# Nanobody design against a cyanobacterial molybdopterin synthase sulfur carrier subunit

Target, the molybdopterin synthase sulfur carrier subunit from Cyanophyceae: MPEPISITVKLFAIYQEAYGQPEVQWQFSEGATVGAVRDRALAEHPKLEAWRDRTRLGLNLQFVADDTPLKDGDEVVLIPPVSGG

Starting nanobody (VHH): QVKLQESGGGLVQPGGSLRLSCASSVPISSLFGVGWYRQAPGKQRELVAGITNEGRTYYADSVKGRFTISRDDAKNTVFLQMNSLTTEDTAVYYCNALTITDYGAAEYWGQGTQVTVSS

Predicted starting complex, target first:
Amino acid sequence: MPEPISITVKLFAIYQEAYGQPEVQWQFSEGATVGAVRDRALAEHPKLEAWRDRTRLGLNLQFVADDTPLKDGDEVVLIPPVSGG
Amino acid sequence: QVKLQESGGGLVQPGGSLRLSCASSVPISSLFGVGWYRQAPGKQRELVAGITNEGRTYYADSVKGRFTISRDDAKNTVFLQMNSLTTEDTAVYYCNALTITDYGAAEYWGQGTQVTVSS
């Protein structure tokens, strides 16, 4: 049986504010991609949907494409755009 | 502005060891993380190892068990100890620093240091 994978998600700015903490530990199905992390955050906090296309995804210190596979123990960073000023 | 300077590259025989250094113009603790990348001619640049400000490390499968990343905060330096080198490790090695703040994210790159594994 496939086991769920456990991902550390680091939260900054509007994501940290929405969740009230600097990081969360999330479970995903084996085969999930980095984009699923952003999708879950936006599903749980719909007011953040306007930031979807401007959120960068970091995986283990590397900026990556949405379709990059996750592995158990990976660290994902949700990076919103810089506010003006 | 973060400035990074790599050193420690050179020519080494297969099975040998090298230690790369990446000196930072700012404290390592002020960076979100530091990574070592490598690029062989005609190949994509790949992340080899990384270390976060909290001490979490990452290693590519191809180097796991042979390479060790570490940091010395007093020297503002990150190290890559490379053991059991093979010709497949021949590449230019680049230090990369990542900053992430409420004001945005940025990457900074060193100029690279050549590692050549050859008999």
């Amino acid at each position: 049986m496939p086991e769920p994978i456990s991902i550390t998600v680091k939260l900054f700015a509007i994501y940290q504010e929405a969740y009230g903490q600097p990081e969360v530990q999330w479970q995903f199905s084996e085969g999930a991609t980095v984009g699923a992390v952003r999708d879950r955050a936006l599903a749980e906090h719909p007011k953040l949907e306007a930031w979807r296309d401007r959120t960068r995804l970091g995986l283990n210190l590397q900026f990556v494409a949405d379709d990059t596979p996750l592995k158990d123990g990976d660290e994902v960073v949700l990076i919103p755009p810089v506010s003006g000023g | 502005q973060v400035k990074l300077q790599e050193s420690g590259g050179g020519l080494v025989q297969p099975g040998g060891s090298l230690r790369l250094s990446c000196a930072s113009s700012v404290p390592i603790s002020s960076l979100f993380g530091v990574g070592w990348y490598r690029q062989a001619p005609g190949k994509q640049r790949e992340l080899v190892a990384g270390i976060t400000n909290e001490g979490r490390t990452y290693y590519a499968d191809s180097v796991k068990g042979r390479f060790t990343i570490s940091r010395d905060d007093a020297k503002n330096t990150v190290f890559l100890q490379m053991n059991s080198l093979t010709t497949e490790d021949t590449a230019v090695y680049y230090c990369n620093a990542l900053t992430i703040t409420d004001y945005g994210a940025a990457e900074y790159w060193g100029q690279g240091t050549q590692v050549t594994v050859s008999s």

The site combined the target's hydrophobic Phe12, Leu61, Phe63, Val77 and Ile79 with polar residues including Lys10, Asn60 and Glu75. All three nanobody CDRs reached it, as did framework Leu47. Numbering is sequential along each chain, without an antibody scheme.

All structures and binding effects were computed, and none was tested experimentally. Each variant was built on and compared with the baseline, the best design up to that point.

## I51D + Y103L

Binder Ile51 in CDR2 grazed target Leu61, and Tyr103 in CDR3 grazed target Val82. The variant ranked far worse, with no reliable pose. Such faint contacts did not explain the drop, though Asp51 may have disturbed the nanobody's own hydrophobic packing.

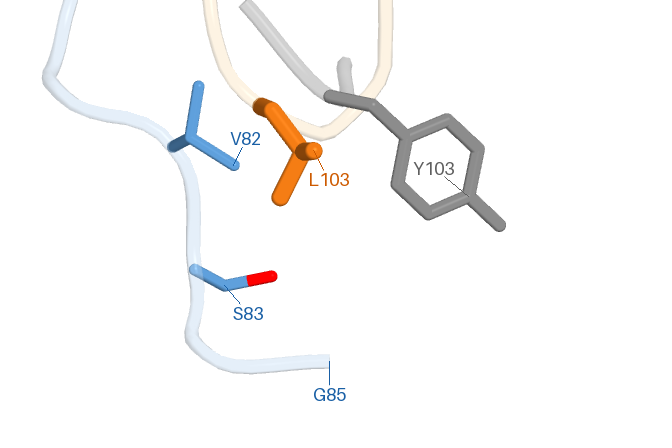
Y103L overlaid on the baseline pose near target Val82, Ser83 and Gly85, with the old side chain gray, the new one orange and target residues blue. Here and below, any dashes link polar atoms that lie close in one sampled model; only those that persist from model to model count as bonds in the text.

## F32Y + Y58L + Y103N

Binder Phe32 in CDR1 lay against target Phe12, Leu61 and Val77, Tyr58 in CDR2 against target Asn60, and Tyr103 near target Val82. Predicted affinity was essentially unchanged, so the baseline stayed. Tyr32 hydrogen-bonded to target Glu75 but left Val77, while Leu58 added target Leu61. Binder Arg56 traded packing on target Glu75 for a hydrogen bond to Asn60. Gains and losses may have cancelled.

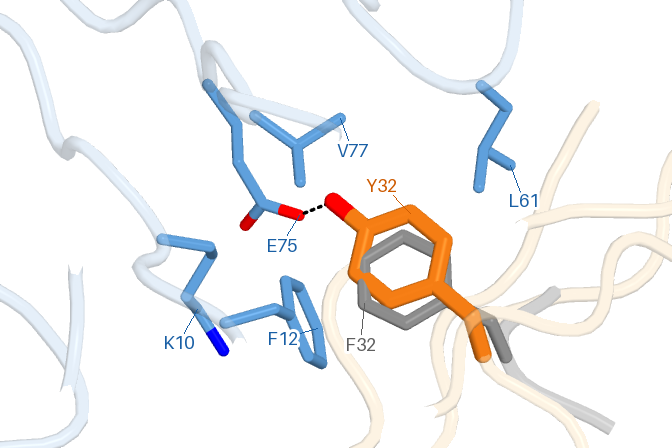
F32Y beside target Phe12, Leu61, Glu75 and Val77.

## I51G + I100F + D102P

Binder Ile100 in CDR3 rested on target Phe12 and Ile79, while Ile51 and Asp102 only brushed target Leu61 and Ala13, respectively. This combination underperformed badly in silico and could not be placed confidently. The larger ring might have crowded the hydrophobic patch, or glycine and proline might have reshaped the loops.

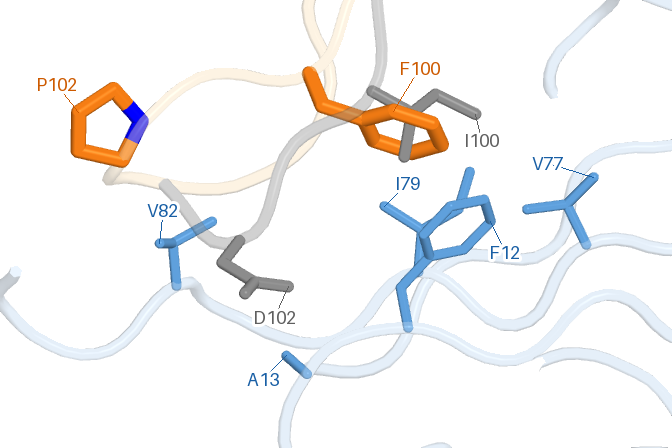
I100F and D102P near target Phe12, Ala13 and Ile79.

## E54S + G104M

Binder Glu54 in CDR2 formed a salt bridge with target Lys10, though it also sat near the like-charged target Glu23. Gly104 in CDR3 skimmed target Val82. Predicted affinity was far lower, and the pose was uncertain. Serine cannot form that salt bridge, a plausible cause, although methionine could have contributed.

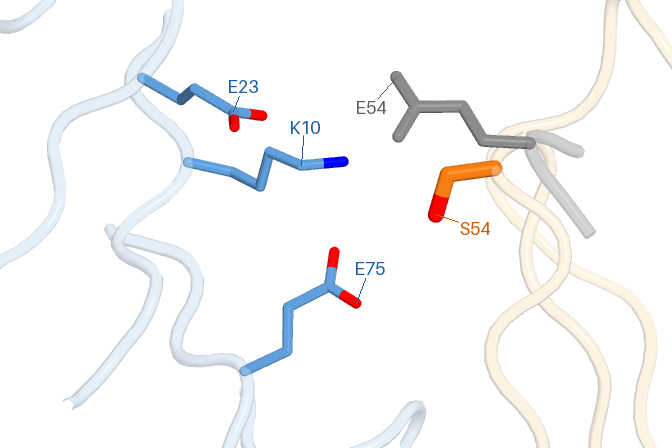
E54S near target Lys10, Glu23 and Glu75.

## L98I + I100L + Y103F

In CDR3, Leu98 contacted target Phe63, Ile100 covered target Phe12 and Ile79, and Tyr103 grazed target Val82. The variant ranked far below the baseline, without a dependable pose. All three residues stayed hydrophobic, suggesting that shape mattered: leucine and isoleucine branch at different carbons.

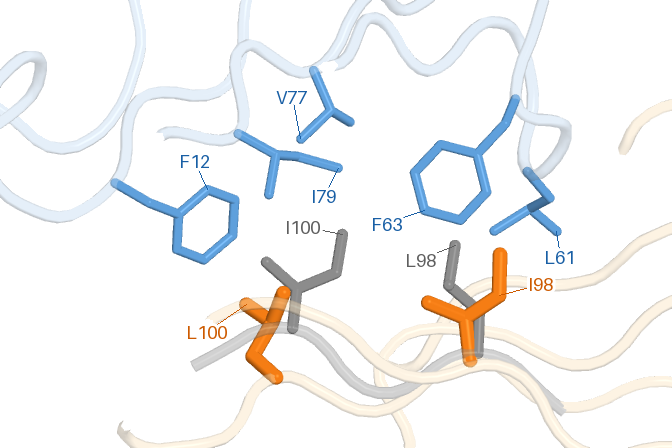
I100L and L98I overlaid on the baseline pose near target Phe12, Phe63 and Ile79.

## E54Q + Y58E + Y103R

Binder Glu54 paired with target Lys10, Tyr58 leaned on target Asn60, and Tyr103 brushed target Val82. The ranking was much worse, and no convincing pose emerged. Glutamine kept glutamate's size without its charge, again pointing to the salt bridge, but the new charges at 58 and 103 were also suspects.

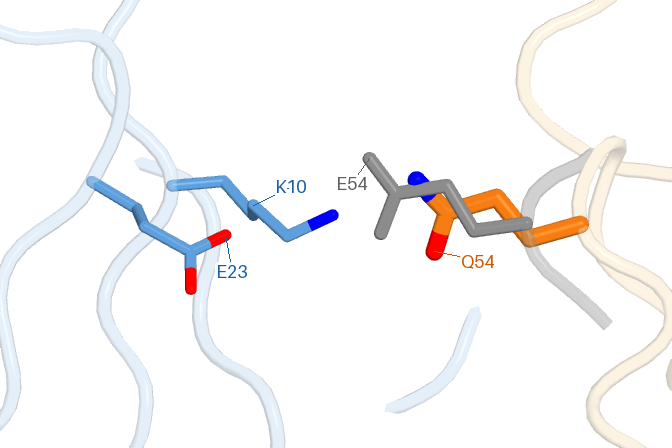
E54Q near target Lys10 and Glu23.

## F32E + I100L + E107G

Binder Phe32 and Ile100 shared target Phe12, and Glu107 in CDR3 lay against target Phe63. The variant heavily underperformed in silico, with no trustworthy pose. A carboxylate at 32 would probably suit neither the hydrophobic surface nor nearby target Glu75, though the other mutations also altered packing residues.

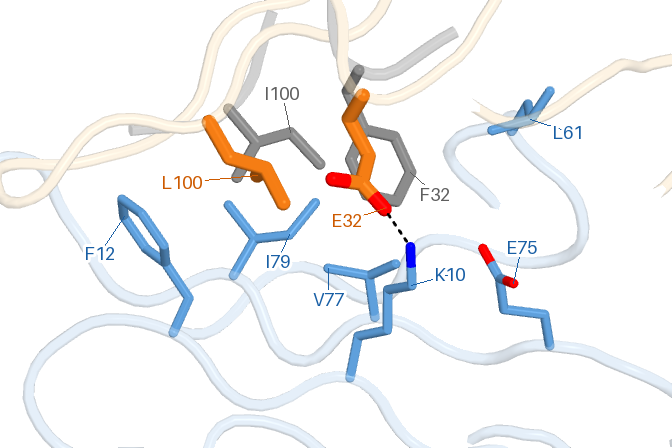
F32E and I100L near target Phe12, Leu61, Glu75 and Ile79.

## I51M + R56K + A105N

Binder Ile51 grazed target Leu61. Arg56 in CDR2 hydrogen-bonded to the target's Gly73 backbone and lay along Glu75, while Ala105 in CDR3 touched target Ile79. Predicted affinity fell sharply, and the pose was unresolved. Lysine may have lacked arginine's reach, or asparagine may have been too polar beside Ile79.

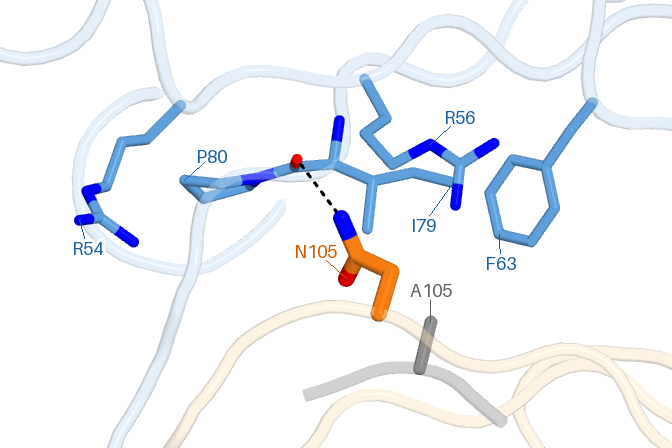
A105N near target Arg56, Phe63 and Ile79.

## F32L + I100P + D102Y

Binder Phe32 covered target Phe12, Leu61 and Val77, Ile100 met target Phe12 and Ile79, and Asp102 skimmed target Ala13. This set ranked far worse and gave no reliable pose. Shrinking both residues over Phe12 may have left the patch poorly covered.

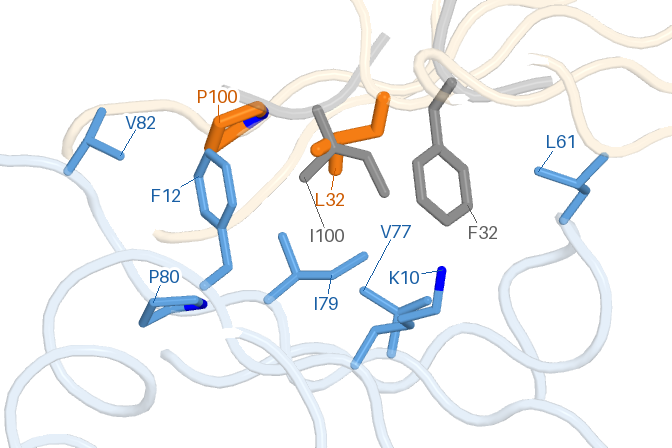
F32L and I100P near target Phe12, Leu61, Val77 and Ile79.

## F32Y + D102Y

Binder Phe32 sat on target Phe12, Leu61 and Val77, with Asp102 just reaching target Ala13. The pair ranked level with the baseline and was not kept. Tyr32 retained its packing and hydrogen-bonded to target Glu75, which also gained a salt bridge from binder Arg56. Tyr102 settled against target Ala13. The extra contacts did not explain the tie, but Tyr102's tolerance here pointed to F32L or I100P in the previous variant.

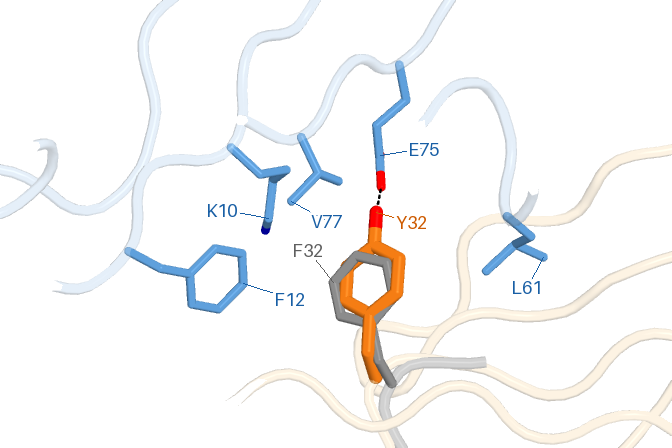
F32Y among target Lys10, Phe12, Leu61 and Glu75.

## G33N + Y58N + A105N

Binder Gly33 in CDR1 brushed target Leu61, Tyr58 contacted target Asn60, and Ala105 met target Ile79. Predicted affinity was much lower, with no settled pose. The polar amides may have suited the largely hydrophobic surroundings poorly. A105N had now appeared in two large drops, though never alone.

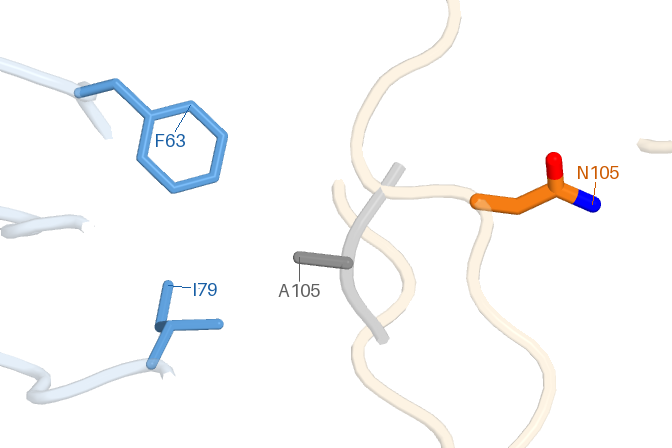
A105N overlaid on the baseline pose near target Phe63 and Ile79.

## G33Y + L98I + D102F

Binder Leu98 lay on target Phe63, while Gly33 and Asp102 made glancing contact with target Leu61 and Ala13, respectively. The variant underperformed by a wide margin in silico, and its placement was uncertain. Since a ring had been tolerated at 102, added bulk at 33 or altered branching at 98 seemed likelier causes.

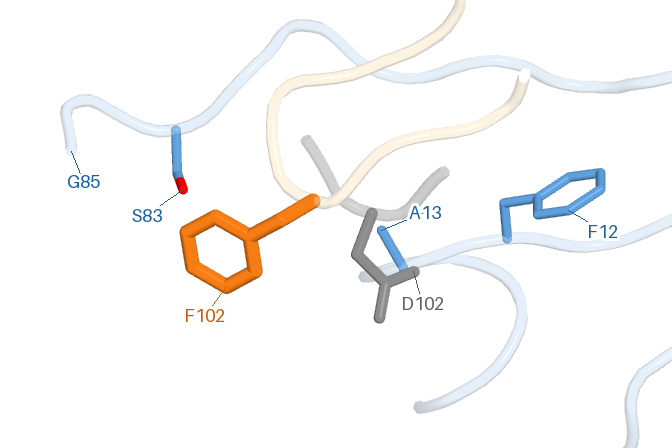
D102F overlaid on the baseline pose near target Phe12, Ala13 and Ser83.

## Y58F + G104N

Binder Tyr58 rested on target Asn60, and Gly104 grazed target Val82. Predicted affinity held about steady, leaving the baseline in place. Phe58 extended its packing to target Leu61 and Glu75, and binder Arg56 switched from packing on that glutamate to a salt bridge. Asn104 stayed peripheral. The hydroxyl at 58 appeared dispensable.

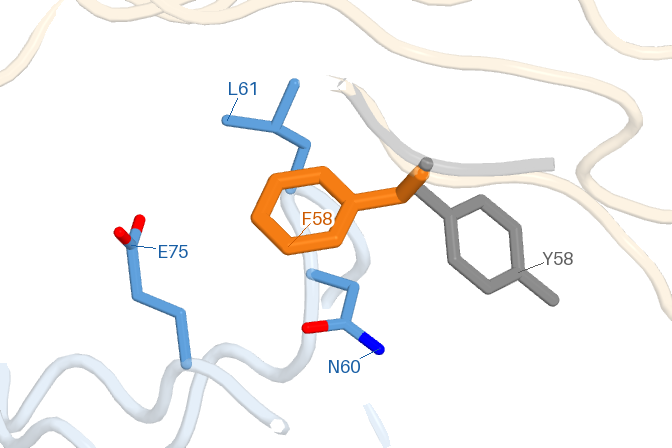
Y58F beside target Asn60, Leu61 and Glu75.

## F32Y + Y58F

Binder Phe32 contacted target Phe12, Leu61 and Val77, and Tyr58 contacted target Asn60. The pair outperformed the baseline in silico and replaced it. Tyr32 hydrogen-bonded to target Glu75 while losing Val77, and Phe58 spread across target Asn60, Leu61 and Glu75. Binder Arg56 gained a salt bridge with target Glu75 and a hydrogen bond to Thr8. Each mutation had appeared in ties before, so together they may have organized the contacts around Glu75 more effectively.

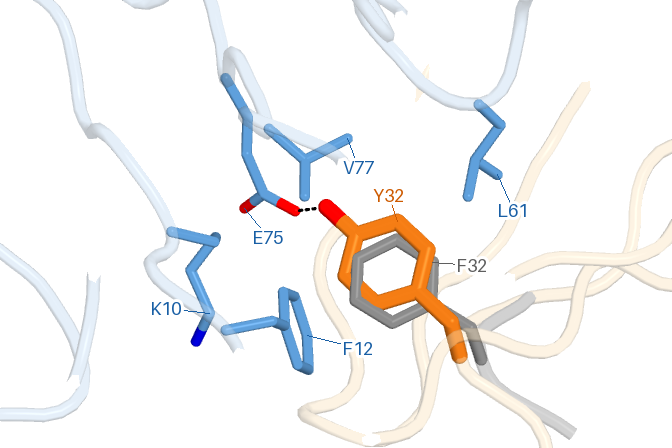
F32Y with target Phe12, Leu61, Glu75 and Val77.

## T101N + G104L + A105V

In CDR3, Thr101 had no steady target contact, Gly104 skimmed target Val82, and Ala105 touched target Phe63 and Ile79. Predicted affinity was higher, and all three mutations were carried forward. Val105 sat on target Ile79 and Val82, while Asn101 and Leu104 made only light contact. Binder Asp102 gained a backbone-to-backbone hydrogen bond with target Ser83. Fuller hydrophobic packing or a better-seated loop may have helped, though no mutation was isolated.

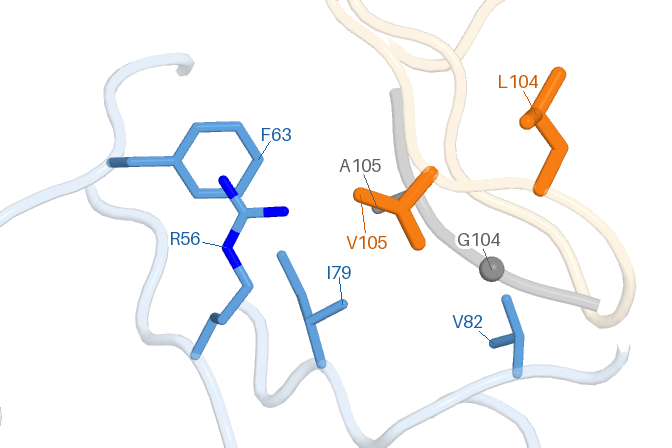
A105V and G104L near target Phe63, Ile79 and Val82.

## Y32F + Y103S

Binder Tyr32 now lay against target Lys10, Phe12, Leu61 and Val77 and hydrogen-bonded to Glu75. Tyr103 brushed the target's tail from Val82 to Gly85. The variant ranked worse and was dropped. Phe32 kept the packing but lost the hydrogen bond, and Ser103 remained in light contact. Binder Glu54 came close to the like-charged target Glu75, and Ile100 left target Val77. This suggested a useful role for the Tyr32 hydroxyl, although Y103S could have contributed.

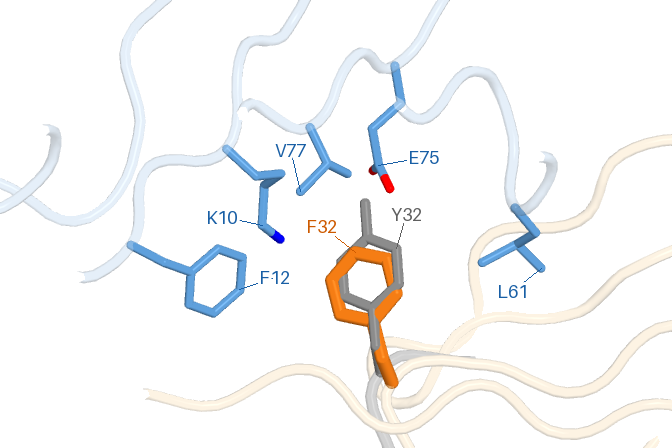
Y32F near target Lys10, Phe12 and Glu75.

## I100Y + D102L + Y103Q

Binder Ile100 covered target Phe12, Val77 and Ile79, Asp102 hydrogen-bonded to the backbone of target Ala13 and Ser83, and Tyr103 skimmed the target's tail. Predicted affinity was far lower, so the baseline stood. Tyr100 met the same partners, but Leu102 exchanged both hydrogen bonds for packing on target Ala13 and Gln16. Binder Arg56 lost its bond to target Thr8 and its packing on Glu75. A new hydrogen bond from binder Tyr37 to the target's Leu61 backbone apparently did not offset these losses.

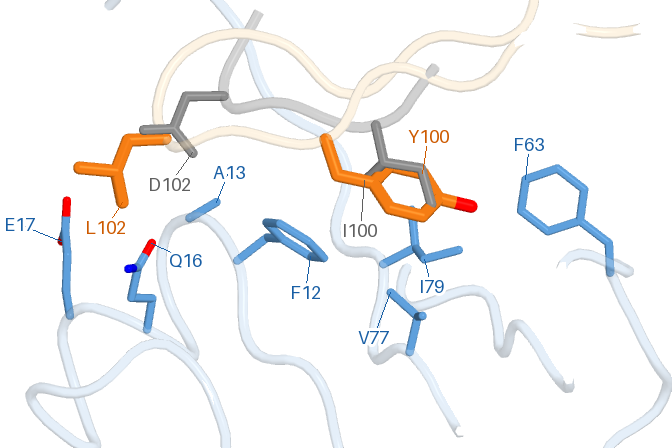
I100Y and D102L near target Phe12, Ala13, Gln16 and Ile79.

## T99V + D102N + E107Q

In CDR3, Thr99 made no steady target contact, Asp102 bonded to the backbone of target Ala13 and Ser83, and Glu107 by now only grazed target Phe63. The variant ranked better and became the baseline. Asn102 preserved both hydrogen bonds, Gln107 settled onto target Phe63, and Val99 stayed off the target. Neutral amides may have been cheaper to bury than carboxylates, but the credit could not be divided.

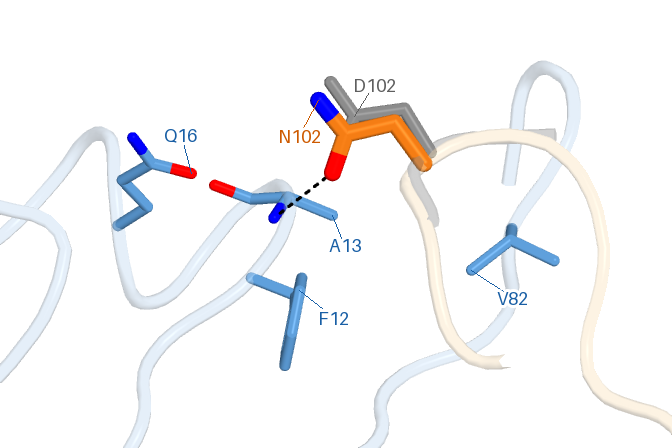
D102N near target Phe12, Ala13, Gln16 and Val82.

## Final design and the target's preferences

The best design carried F32Y + Y58F + T99V + T101N + D102N + G104L + A105V + E107Q. It ranked far better than the start, and its predicted interface was moderately confident.

Final sequence: QVKLQESGGGLVQPGGSLRLSCASSVPISSLYGVGWYRQAPGKQRELVAGITNEGRTFYADSVKGRFTISRDDAKNTVFLQMNSLTTEDTAVYYCNALVINNYLVAQYWGQGTQVTVSS

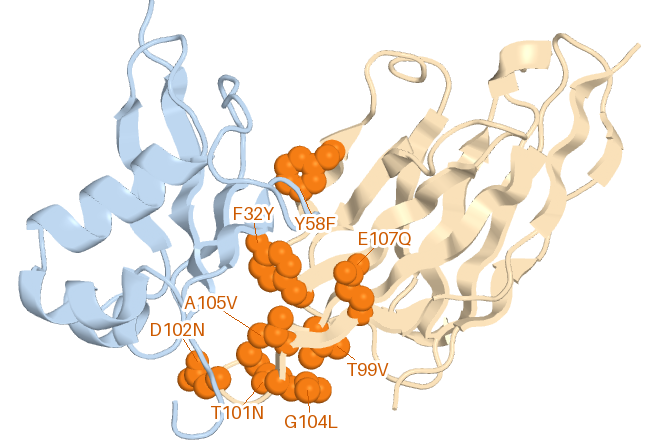
The final complex, with the target pale blue, the binder pale orange and side chains that differ from the start as orange spheres.

The predictions favored close-fitting hydrophobic residues over target Phe12, Leu61, Phe63, Val77 and Ile79: the binder's Tyr32, Phe58, Leu98, Ile100 and Val105, with Gln107 also on target Phe63. Around that core, they favored the Tyr32 hydroxyl and Arg56 at target Glu75, an acid at binder 54 opposite target Lys10, and an asparagine at 102 that kept the hydrogen bonds to the backbone of target Ala13 and Ser83.

The predictions disfavored variants that replaced binder Gly33, Ile51, Glu54, Arg56, Leu98 or Ile100, even conservatively. They also disfavored a non-aromatic residue at 32, glutamate or asparagine at 58, and asparagine at 105. Because every variant combined mutations, these were patterns rather than isolated effects.